Mutating an antibody Fv against a Pseudomonas DUF7693 domain-containing protein

Target sequence: MSQPLTAREVCQRLRDAALGVVTLRRIGEPTETGHVSVEIGGWRLVLDFEDQRLHQCEHCQCQTGREGSLADWQNYGTDPVSLLSTWELAQIERLLIES

Starting Fv: VH: EVQLLESGGGLVQPGGSLRLSCAASGFTFSEYAMSWVRQAPGKGLEWVSAISHDGDIIYYADSVKGRFTISRDNSKNTLYLQMNSLRDEDTAVYYCAKDLGERGALALADWGQGTLVTVSS VL: DIQMTQSPSSLSASVGDRVTITCQASQDVAFSLNWYQQRPGKAPKLLIFEADILATGVPSRFSGSGSGTDFTFTISSLQPEDIATYYCQQGKGDSWTFGQGTKLEIK

Co-folded model of the target and the binder:
Amino acid sequence: MSQPLTAREVCQRLRDAALGVVTLRRIGEPTETGHVSVEIGGWRLVLDFEDQRLHQCEHCQCQTGREGSLADWQNYGTDPVSLLSTWELAQIERLLIES
Amino acid sequence: EVQLLESGGGLVQPGGSLRLSCAASGFTFSEYAMSWVRQAPGKGLEWVSAISHDGDIIYYADSVKGRFTISRDNSKNTLYLQMNSLRDEDTAVYYCAKDLGERGALALADWGQGTLVTVSS
Amino acid sequence: DIQMTQSPSSLSASVGDRVTITCQASQDVAFSLNWYQQRPGKAPKLLIFEADILATGVPSRFSGSGSGTDFTFTISSLQPEDIATYYCQQGKGDSWTFGQGTKLEIK
């Protein structure tokens, strides 16, 4: 089986969006839990974005089908959003508001 | 080749004001975050302020909040630092620095030669 | 502000030695930790960013490691041109901070 996506790998993809290297685009309707789905350069992410704040990345799938989930990352004591700097987080939140 | 040229340093009395400028060339200025970093004579580096590529995100060190204002004019490829209510401890060489990351803040990749600000009676 | 503490404050070493400098953050900075070299009379130069990524054009004898609060910078084989002061800097928070610096001299 292919290796799961690490929190650092998913953080890097979020950073790529914050830096403008790849485009972030909302896709589809919010999930039943109200989470926002986005595409970032061909990667699909499910984000907990509430009250104009990005709280967590619940799930991510890259272009080749590798996946990661919040439950798995938290077993290692981390998650992708916690690895973002304040600058990167602010920029992604702005992109989510504008999308 | 990235070039950053600071100007506007000089001697000023405590309580006075100065405006520093940084002329940028050799890259697309409007795509990069910029910072000011200072270094007191014989001392270490102290980050002062940073501004995002489009000017929408600005942060300051606690030591300068309320006294210094960072700004940029992307049409003139120029970064500014307005320094008010200057104190003796603001005496330093002030460096302009270009961020490594496009449209974001990551690391200070290119630095100017610095301009000296001396605050003294 | 996140405080950055470097150790040691200064050191002397011989050409060819392995040199290690540490940096400790007062709170978790994840991988948002950069290293700079400042040669006497010069502006600083970026060596390493995001804890362990070598900047373009930087010799491979330089390396970094760590995450969270504890970071290490290493020169695998010291060269005469490596005389400088080295600084760590966290980029995690809204206010960036440098360590106090480590002055490196050649014996």

The site lay on helices and adjoining loops of the target. Trp87 was surrounded by VH Ala50, Ile57, Tyr59 and Ala105 and by VL Trp96. Nearby, VL Ala30 and Phe31 rested on Leu83, and VL Lys92 hydrogen-bonded to the backbone of Ser82, Leu84 and Thr86. Salt bridges joined Arg8 to VL Asp52, Arg15 to VL Glu50, and Arg94 to VH Asp54.

All structures and binding outcomes here came from a predictive model, and none was measured experimentally. Antibody residues are marked VH or VL and numbered sequentially along each chain; residues without a chain label belong to the target.

1. VH Ser52Ala with VH Arg103Gly was predicted to bind far worse than the starting design, which was kept. In CDR-H2, the alanine packed on Trp87, which the serine had only grazed. In CDR-H3, the glycine made a backbone hydrogen bond to Asp16 but gave up the arginine's packing on Leu19. VH Ala50 also lost Trp87, and VL Lys92 lost its bond to Leu84. Removing a long side chain may have loosened the interface, though the two mutations could not be judged separately.

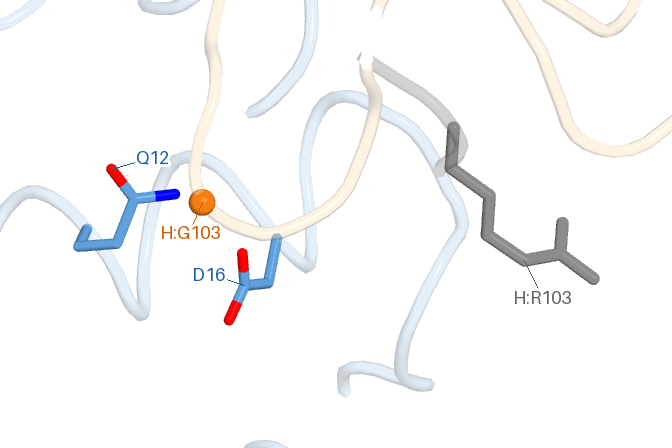
VH Arg103Gly near Gln12 and Asp16, with the earlier binder laid onto the new pose, the old side chain in gray, the new residue in orange and target residues in blue. Here and below, any dashes link polar atoms that lie close in one sampled model; the text follows the consensus of the predictions, so the two can differ.

2. VH His53Gln was predicted to strengthen binding and became the best design so far. This CDR-H2 histidine had only brushed Gln91 and Arg94, whereas the glutamine hydrogen-bonded to Gln91. A flexible amide probably reached a polar partner more easily than the ring did. VH Tyr59 also gained packing on Thr86, although VH Asp56 now lay near the like-charged Glu98.

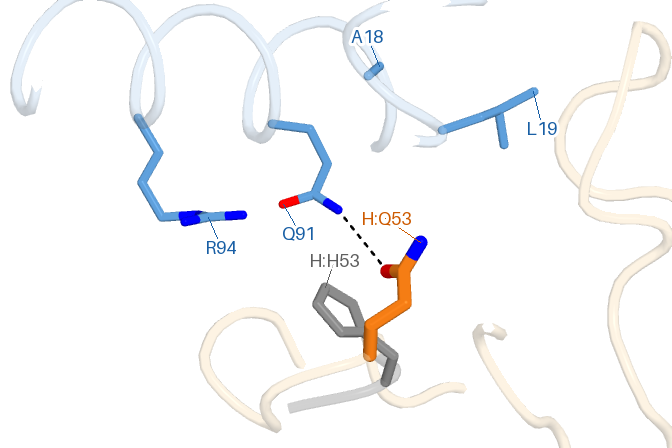
VH His53Gln with Ala18, Leu19, Gln91 and Arg94.

3. VL Ala30Phe and VL Gly93Tyr together were predicted to weaken binding greatly, so variant 2 stood. The CDR-L1 phenylalanine extended the alanine's Leu83 contact to Ser82, and the CDR-L3 tyrosine packed on Thr86, which the glycine had hardly reached. New hydrogen bonds linked VL Asp94 to Thr86 and the VH Glu102 backbone to Gln12. However, VH Gln53 lost its bond to Gln91 and VH Tyr59 its packing on Thr86. The added rings may have shifted the fit, but the contacts did not account for so large a decline.

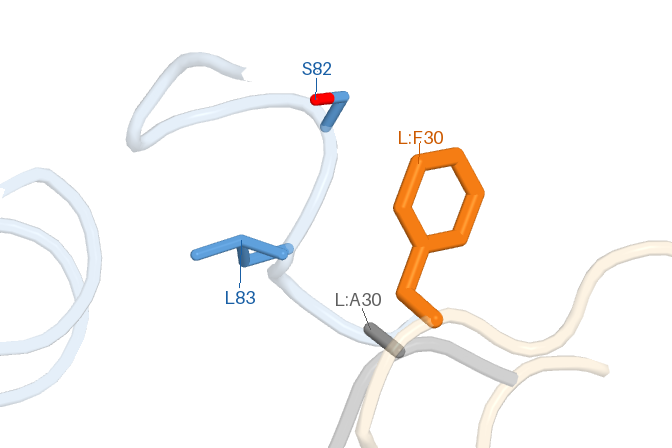
VL Ala30Phe with Ser82 and Leu83.

4. The variant carrying VH Tyr59Trp and VL Asp52Glu was predicted to bind much worse and was dropped. The CDR-H2 tyrosine had packed on Thr86 and Trp87 and hydrogen-bonded to the Thr86 backbone, while the CDR-L2 aspartate had paired with Arg8. The variant could not be placed reliably on the target, so its contacts were unknown. Tryptophan is larger and lacks the hydroxyl, and glutamate holds its charge farther out; either could have spoiled a close fit.

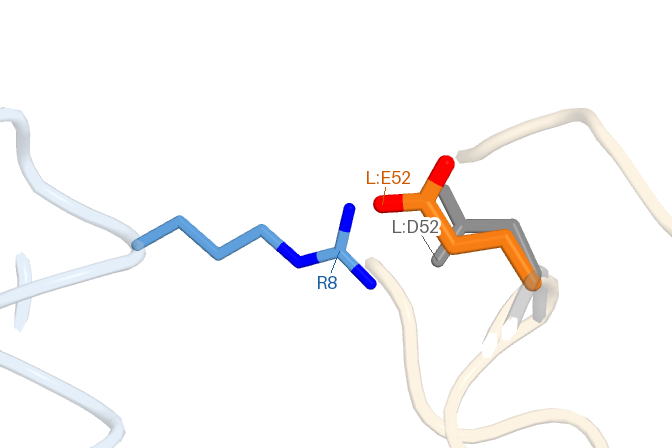
VL Asp52Glu beside Arg8, with the variant laid onto the earlier design's pose.

5. VH Ala33Arg with VL Phe31Val was predicted to weaken binding sharply, leaving variant 2 in place. The CDR-H1 alanine had sat at the edge of Trp87, and the CDR-L1 phenylalanine had packed on Arg8 and Leu83. No trustworthy pose emerged. An arginine might have crowded Trp87, and a valine was probably too short to replace the ring.

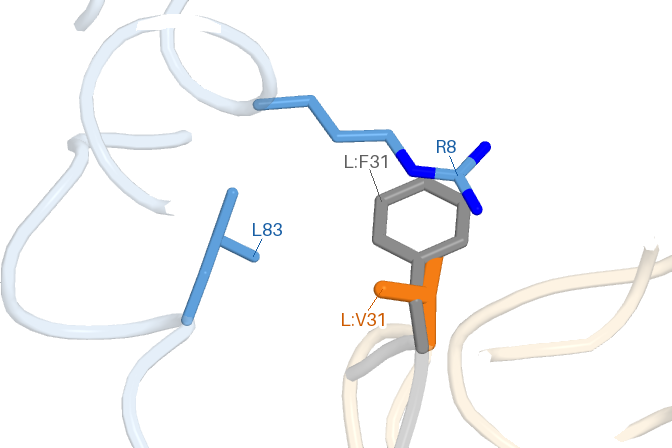
VL Phe31Val beside Arg8 and Leu83, with the variant laid onto the earlier design's pose.

6. VH Ser52Thr alone was predicted to bind worse and was not kept. The threonine packed on Trp87, as the serine did in the best design so far. Its CDR-H2 neighbors fared less well: VH Gln53 lost its bond to Gln91, and VH Ile57 came off Trp87. One extra methyl group seemed enough to disturb this closely fitted loop.

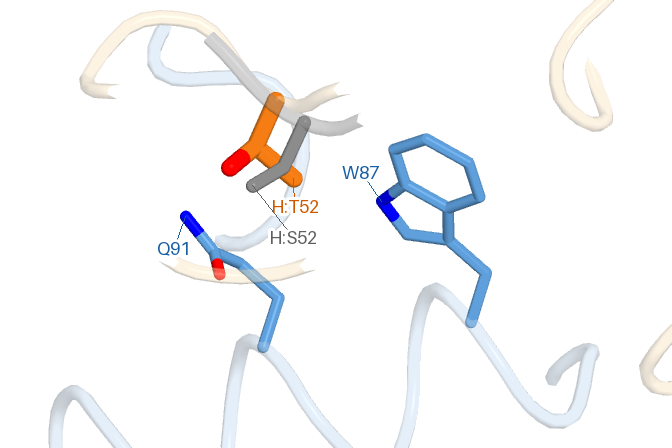
VH Ser52Thr with Trp87 and Gln91.

7. For VH Leu106Gly with VL Phe31Tyr, binding was predicted to weaken, and variant 2 again stood. The CDR-H3 leucine had packed on Trp87, but the glycine made no lasting contact. The tyrosine kept the phenylalanine's contact with Arg8 while losing Leu83. VH Ala33 and VH Ala105 moved against Trp87, and VH Tyr59 stopped packing on Thr86. The small alanines were plausibly a poor substitute for the leucine's hydrophobic surface.

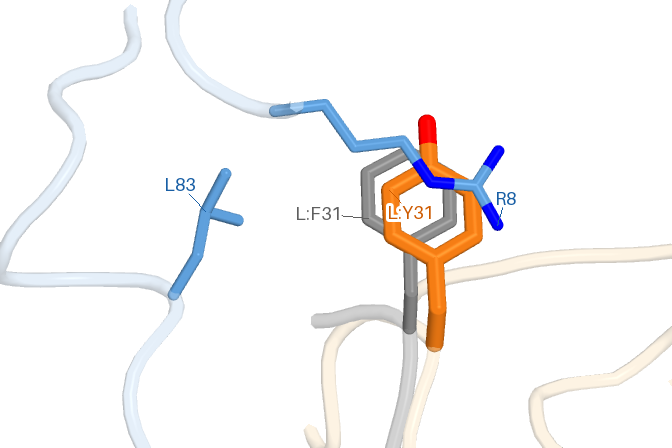
VL Phe31Tyr with Arg8 and Leu83.

8. VH Asp56Gly with VL Phe31Tyr was predicted to bind better, and both were carried into the new best design so far. The CDR-H2 glycine removed the negative charge near Glu98 and only skimmed Arg94. This time the tyrosine packed on both Arg8 and Leu83. VH Ile57 gained packing on Arg94, while VH Tyr59 lost its packing on Thr86. Relief of charge repulsion was a plausible cause, though it was not isolated. Because the same tyrosine appeared here, the leucine's removal looked the likelier problem in variant 7.

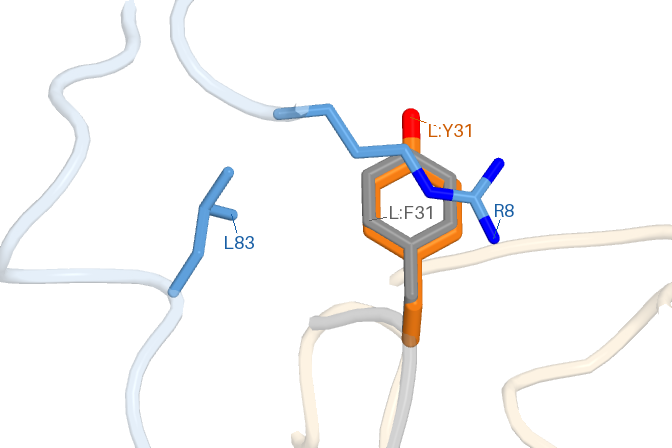
VL Phe31Tyr with Arg8 and Leu83.

9. VH Ala33Val plus VL Gly93Asp was predicted to bind far worse than variant 8 and was set aside. The valine packed on Trp87 more fully than the alanine had. The aspartate, however, lost the glycine's backbone hydrogen bond to Thr86 and barely reached that residue. Bonds from VH Tyr59 to the Thr86 backbone and from the VH Arg103 backbone to Gln12 also disappeared. Glycine may have allowed a CDR-L3 shape that larger residues disfavored, or the valine may have crowded Trp87.

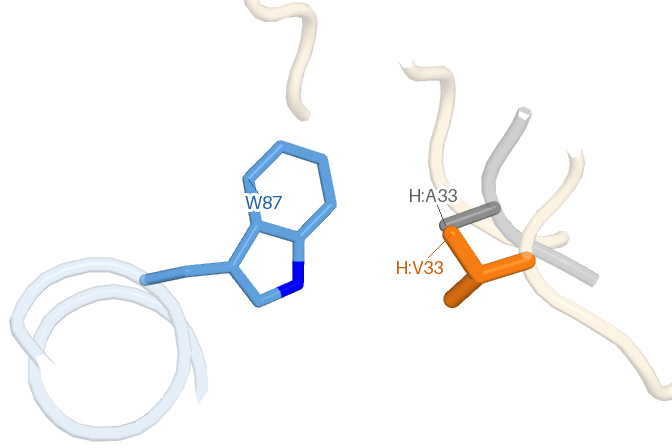
VH Ala33Val with Trp87.

10. VH Ala50Tyr and VL Asp52Tyr were predicted to weaken binding severely, and neither was kept. The CDR-H2 alanine had lain directly against Trp87, and the aspartate had formed the salt bridge to Arg8. The model found no dependable pose. There was probably little room for a ring at the first position, and a neutral tyrosine could not supply the charge at the second.

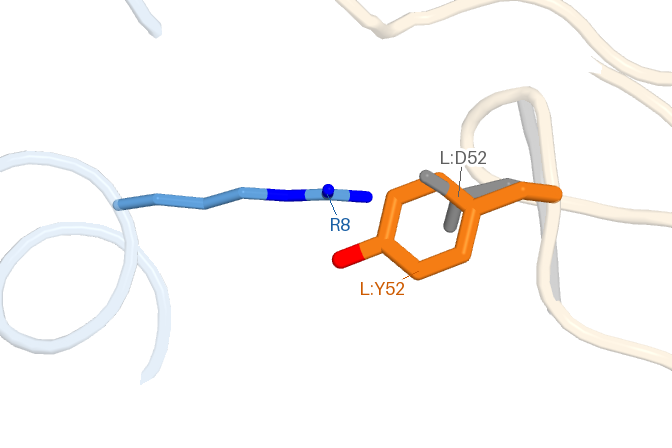
VL Asp52Tyr beside Arg8, with the variant laid onto the earlier design's pose.

11. With VH Asp54Gln and VH Ile57Gln, the Fv was predicted to bind far worse, so variant 8 remained the best design so far. The aspartate had paired with Arg94, and the isoleucine had lain along Trp87, Ala90, Gln91 and Arg94. The variant's placement was too uncertain to show new contacts. The neutral, polar amides presumably cost CDR-H2 both a charge pair and a hydrophobic patch on this helix.

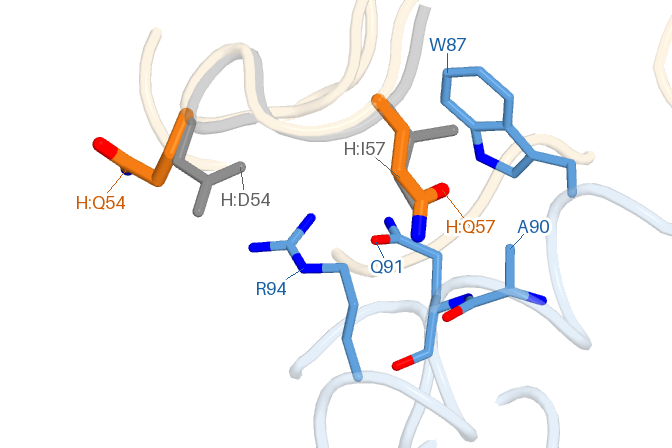
VH Ile57Gln and VH Asp54Gln beside Trp87, Ala90, Gln91 and Arg94, with the variant laid onto the earlier design's pose.

12. VH Ser52Thr with VL Gly93Lys was predicted to weaken binding and was discarded. The threonine added Gln91 to the serine's Trp87 contact, yet VH Gln53 lost its bond to Gln91, as in variant 6. The lysine lost the glycine's backbone bond to Thr86, as the aspartate had in variant 9. VH Tyr59 also lost its bond to the Thr86 backbone, and VH Ala105 left Arg15. Both mutations may have contributed, and the similar losses with opposite charges at VL 93 suggested a problem of size or backbone shape.

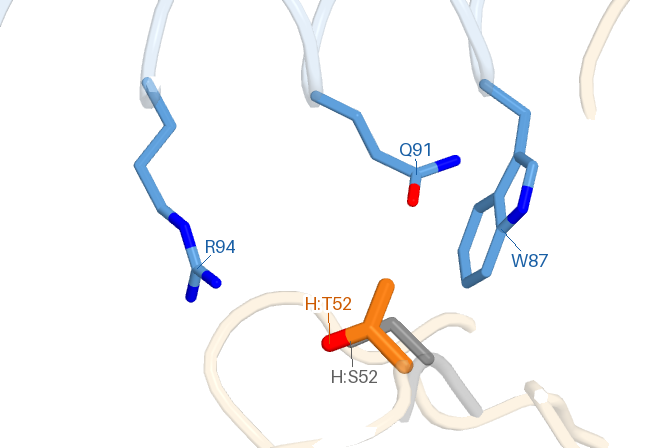
VH Ser52Thr with Trp87, Gln91 and Arg94.

13. VL Ser32Asn with VL Gly91Val was predicted to strengthen binding and replaced variant 8 as the best design so far. The CDR-L1 serine had only grazed Leu83 and Ser85, while the longer asparagine hydrogen-bonded to the Leu83 backbone. The CDR-L3 valine, like the glycine, scarcely touched Ser85. VH Leu106 gained packing on Leu19 and Glu88, whereas VH Ala105 left Arg15 and Leu19, and VH Tyr59 lost its bond to the Thr86 backbone. The new hydrogen bond was the most direct explanation, but the valine could have helped by repositioning CDR-H3.

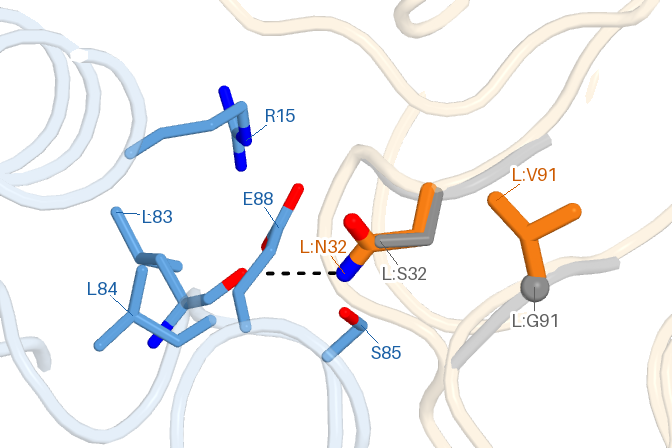
VL Ser32Asn and VL Gly91Val with Arg15, Leu83, Leu84, Ser85 and Glu88.

14. VH Ile51Val with VL Lys92Tyr was predicted to bind worse than variant 13, which was retained. The CDR-H2 position stayed at the fringe of Trp87 with either residue. In CDR-L3, the tyrosine packed on Leu84 and Ser85 and kept backbone bonding to Thr86, but lost the lysine's hydrogen bonds to the Ser82 and Leu84 backbone. Carbonyls exposed at the end of a helix suit a positively charged donor, and ring packing probably did not make up for losing it.

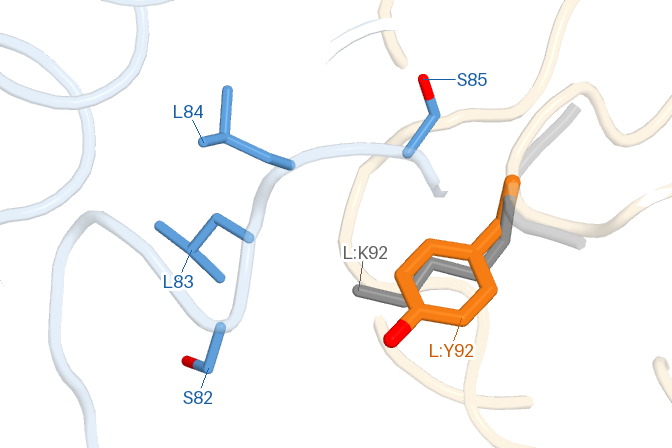
VL Lys92Tyr with Ser82, Leu83, Leu84 and Ser85.

15. VH Gly55Ser with VH Asp99Ile was predicted to bind better, and both mutations were kept. Neither position, in CDR-H2 and CDR-H3 respectively, contacted the target consistently before or after. Farther along CDR-H3, VH Arg103 gained packing and a hydrogen bond with Gln12, and the VH Gly104 backbone bonded to Asp16. The effect seemed indirect, perhaps because the isoleucine reshaped the base of that loop, though the serine's share was unknown.

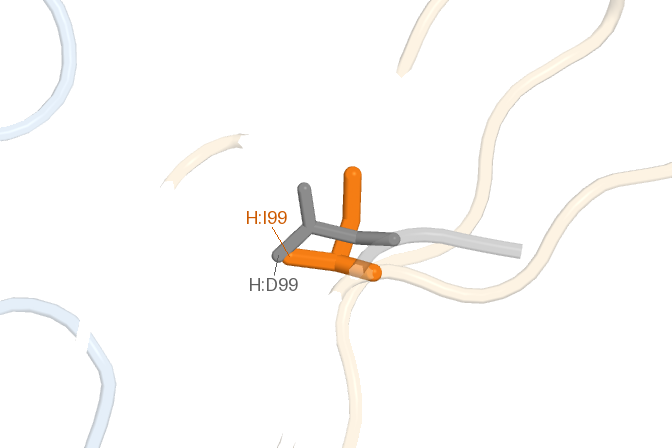
VH Asp99Ile, with no target residue close enough to be drawn.

Variant 15 was the best design overall, with a confidently modelled interface, and was predicted to bind far better than the start. It carried VH His53Gln, Gly55Ser, Asp56Gly and Asp99Ile, and VL Phe31Tyr, Ser32Asn and Gly91Val.

Final Fv: VH: EVQLLESGGGLVQPGGSLRLSCAASGFTFSEYAMSWVRQAPGKGLEWVSAISQDSGIIYYADSVKGRFTISRDNSKNTLYLQMNSLRDEDTAVYYCAKILGERGALALADWGQGTLVTVSS VL: DIQMTQSPSSLSASVGDRVTITCQASQDVAYNLNWYQQRPGKAPKLLIFEADILATGVPSRFSGSGSGTDFTFTISSLQPEDIATYYCQQVKGDSWTFGQGTKLEIK

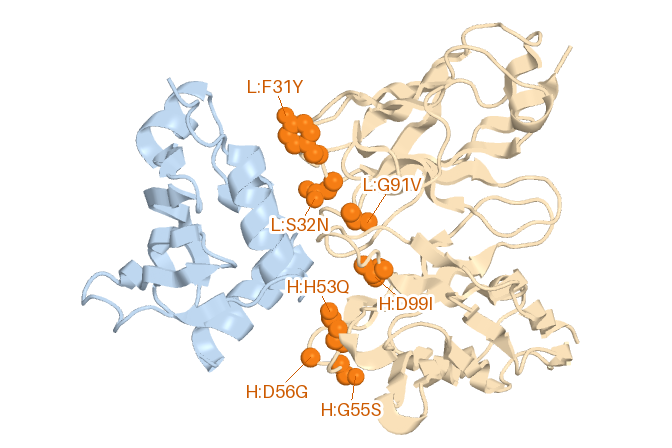
The final complex, with the target in pale blue, the binder in pale orange and side chains that differ from the start as orange spheres.

The predictions favored a close, largely hydrophobic enclosure for Trp87: small side chains at VH 50 and 52, aliphatic ones at VH 57 and 106, and the rings of VH Tyr59 and VL Trp96. Around it, they favored acidic partners for the target's arginines, namely VL Asp52 for Arg8, VL Glu50 for Arg15 and VH Asp54 for Arg94, with an aromatic ring at VL 31 against Arg8.

The stretch from Ser82 to Thr86 was best served by hydrogen bonds, many to its backbone, from VL Asn32, Lys92, Gly93 and Asp94. VH Arg103 and Gly104 engaged Gln12 and Asp16. Glutamine was preferred to histidine at VH 53, although its partner in the final model was the Leu19 backbone rather than Gln91.

The predictions argued against added bulk at VH 33, 50, 52 and 59, any of the side chains tried at VL 93, a negative charge near Glu98, stripping VH 103 or 106 to glycine, and trading salt bridges or the bonds of VL Lys92 for neutral contacts. Of these cautions, only the one at VH 52 rested on a single mutation; the rest were inferred from pairs.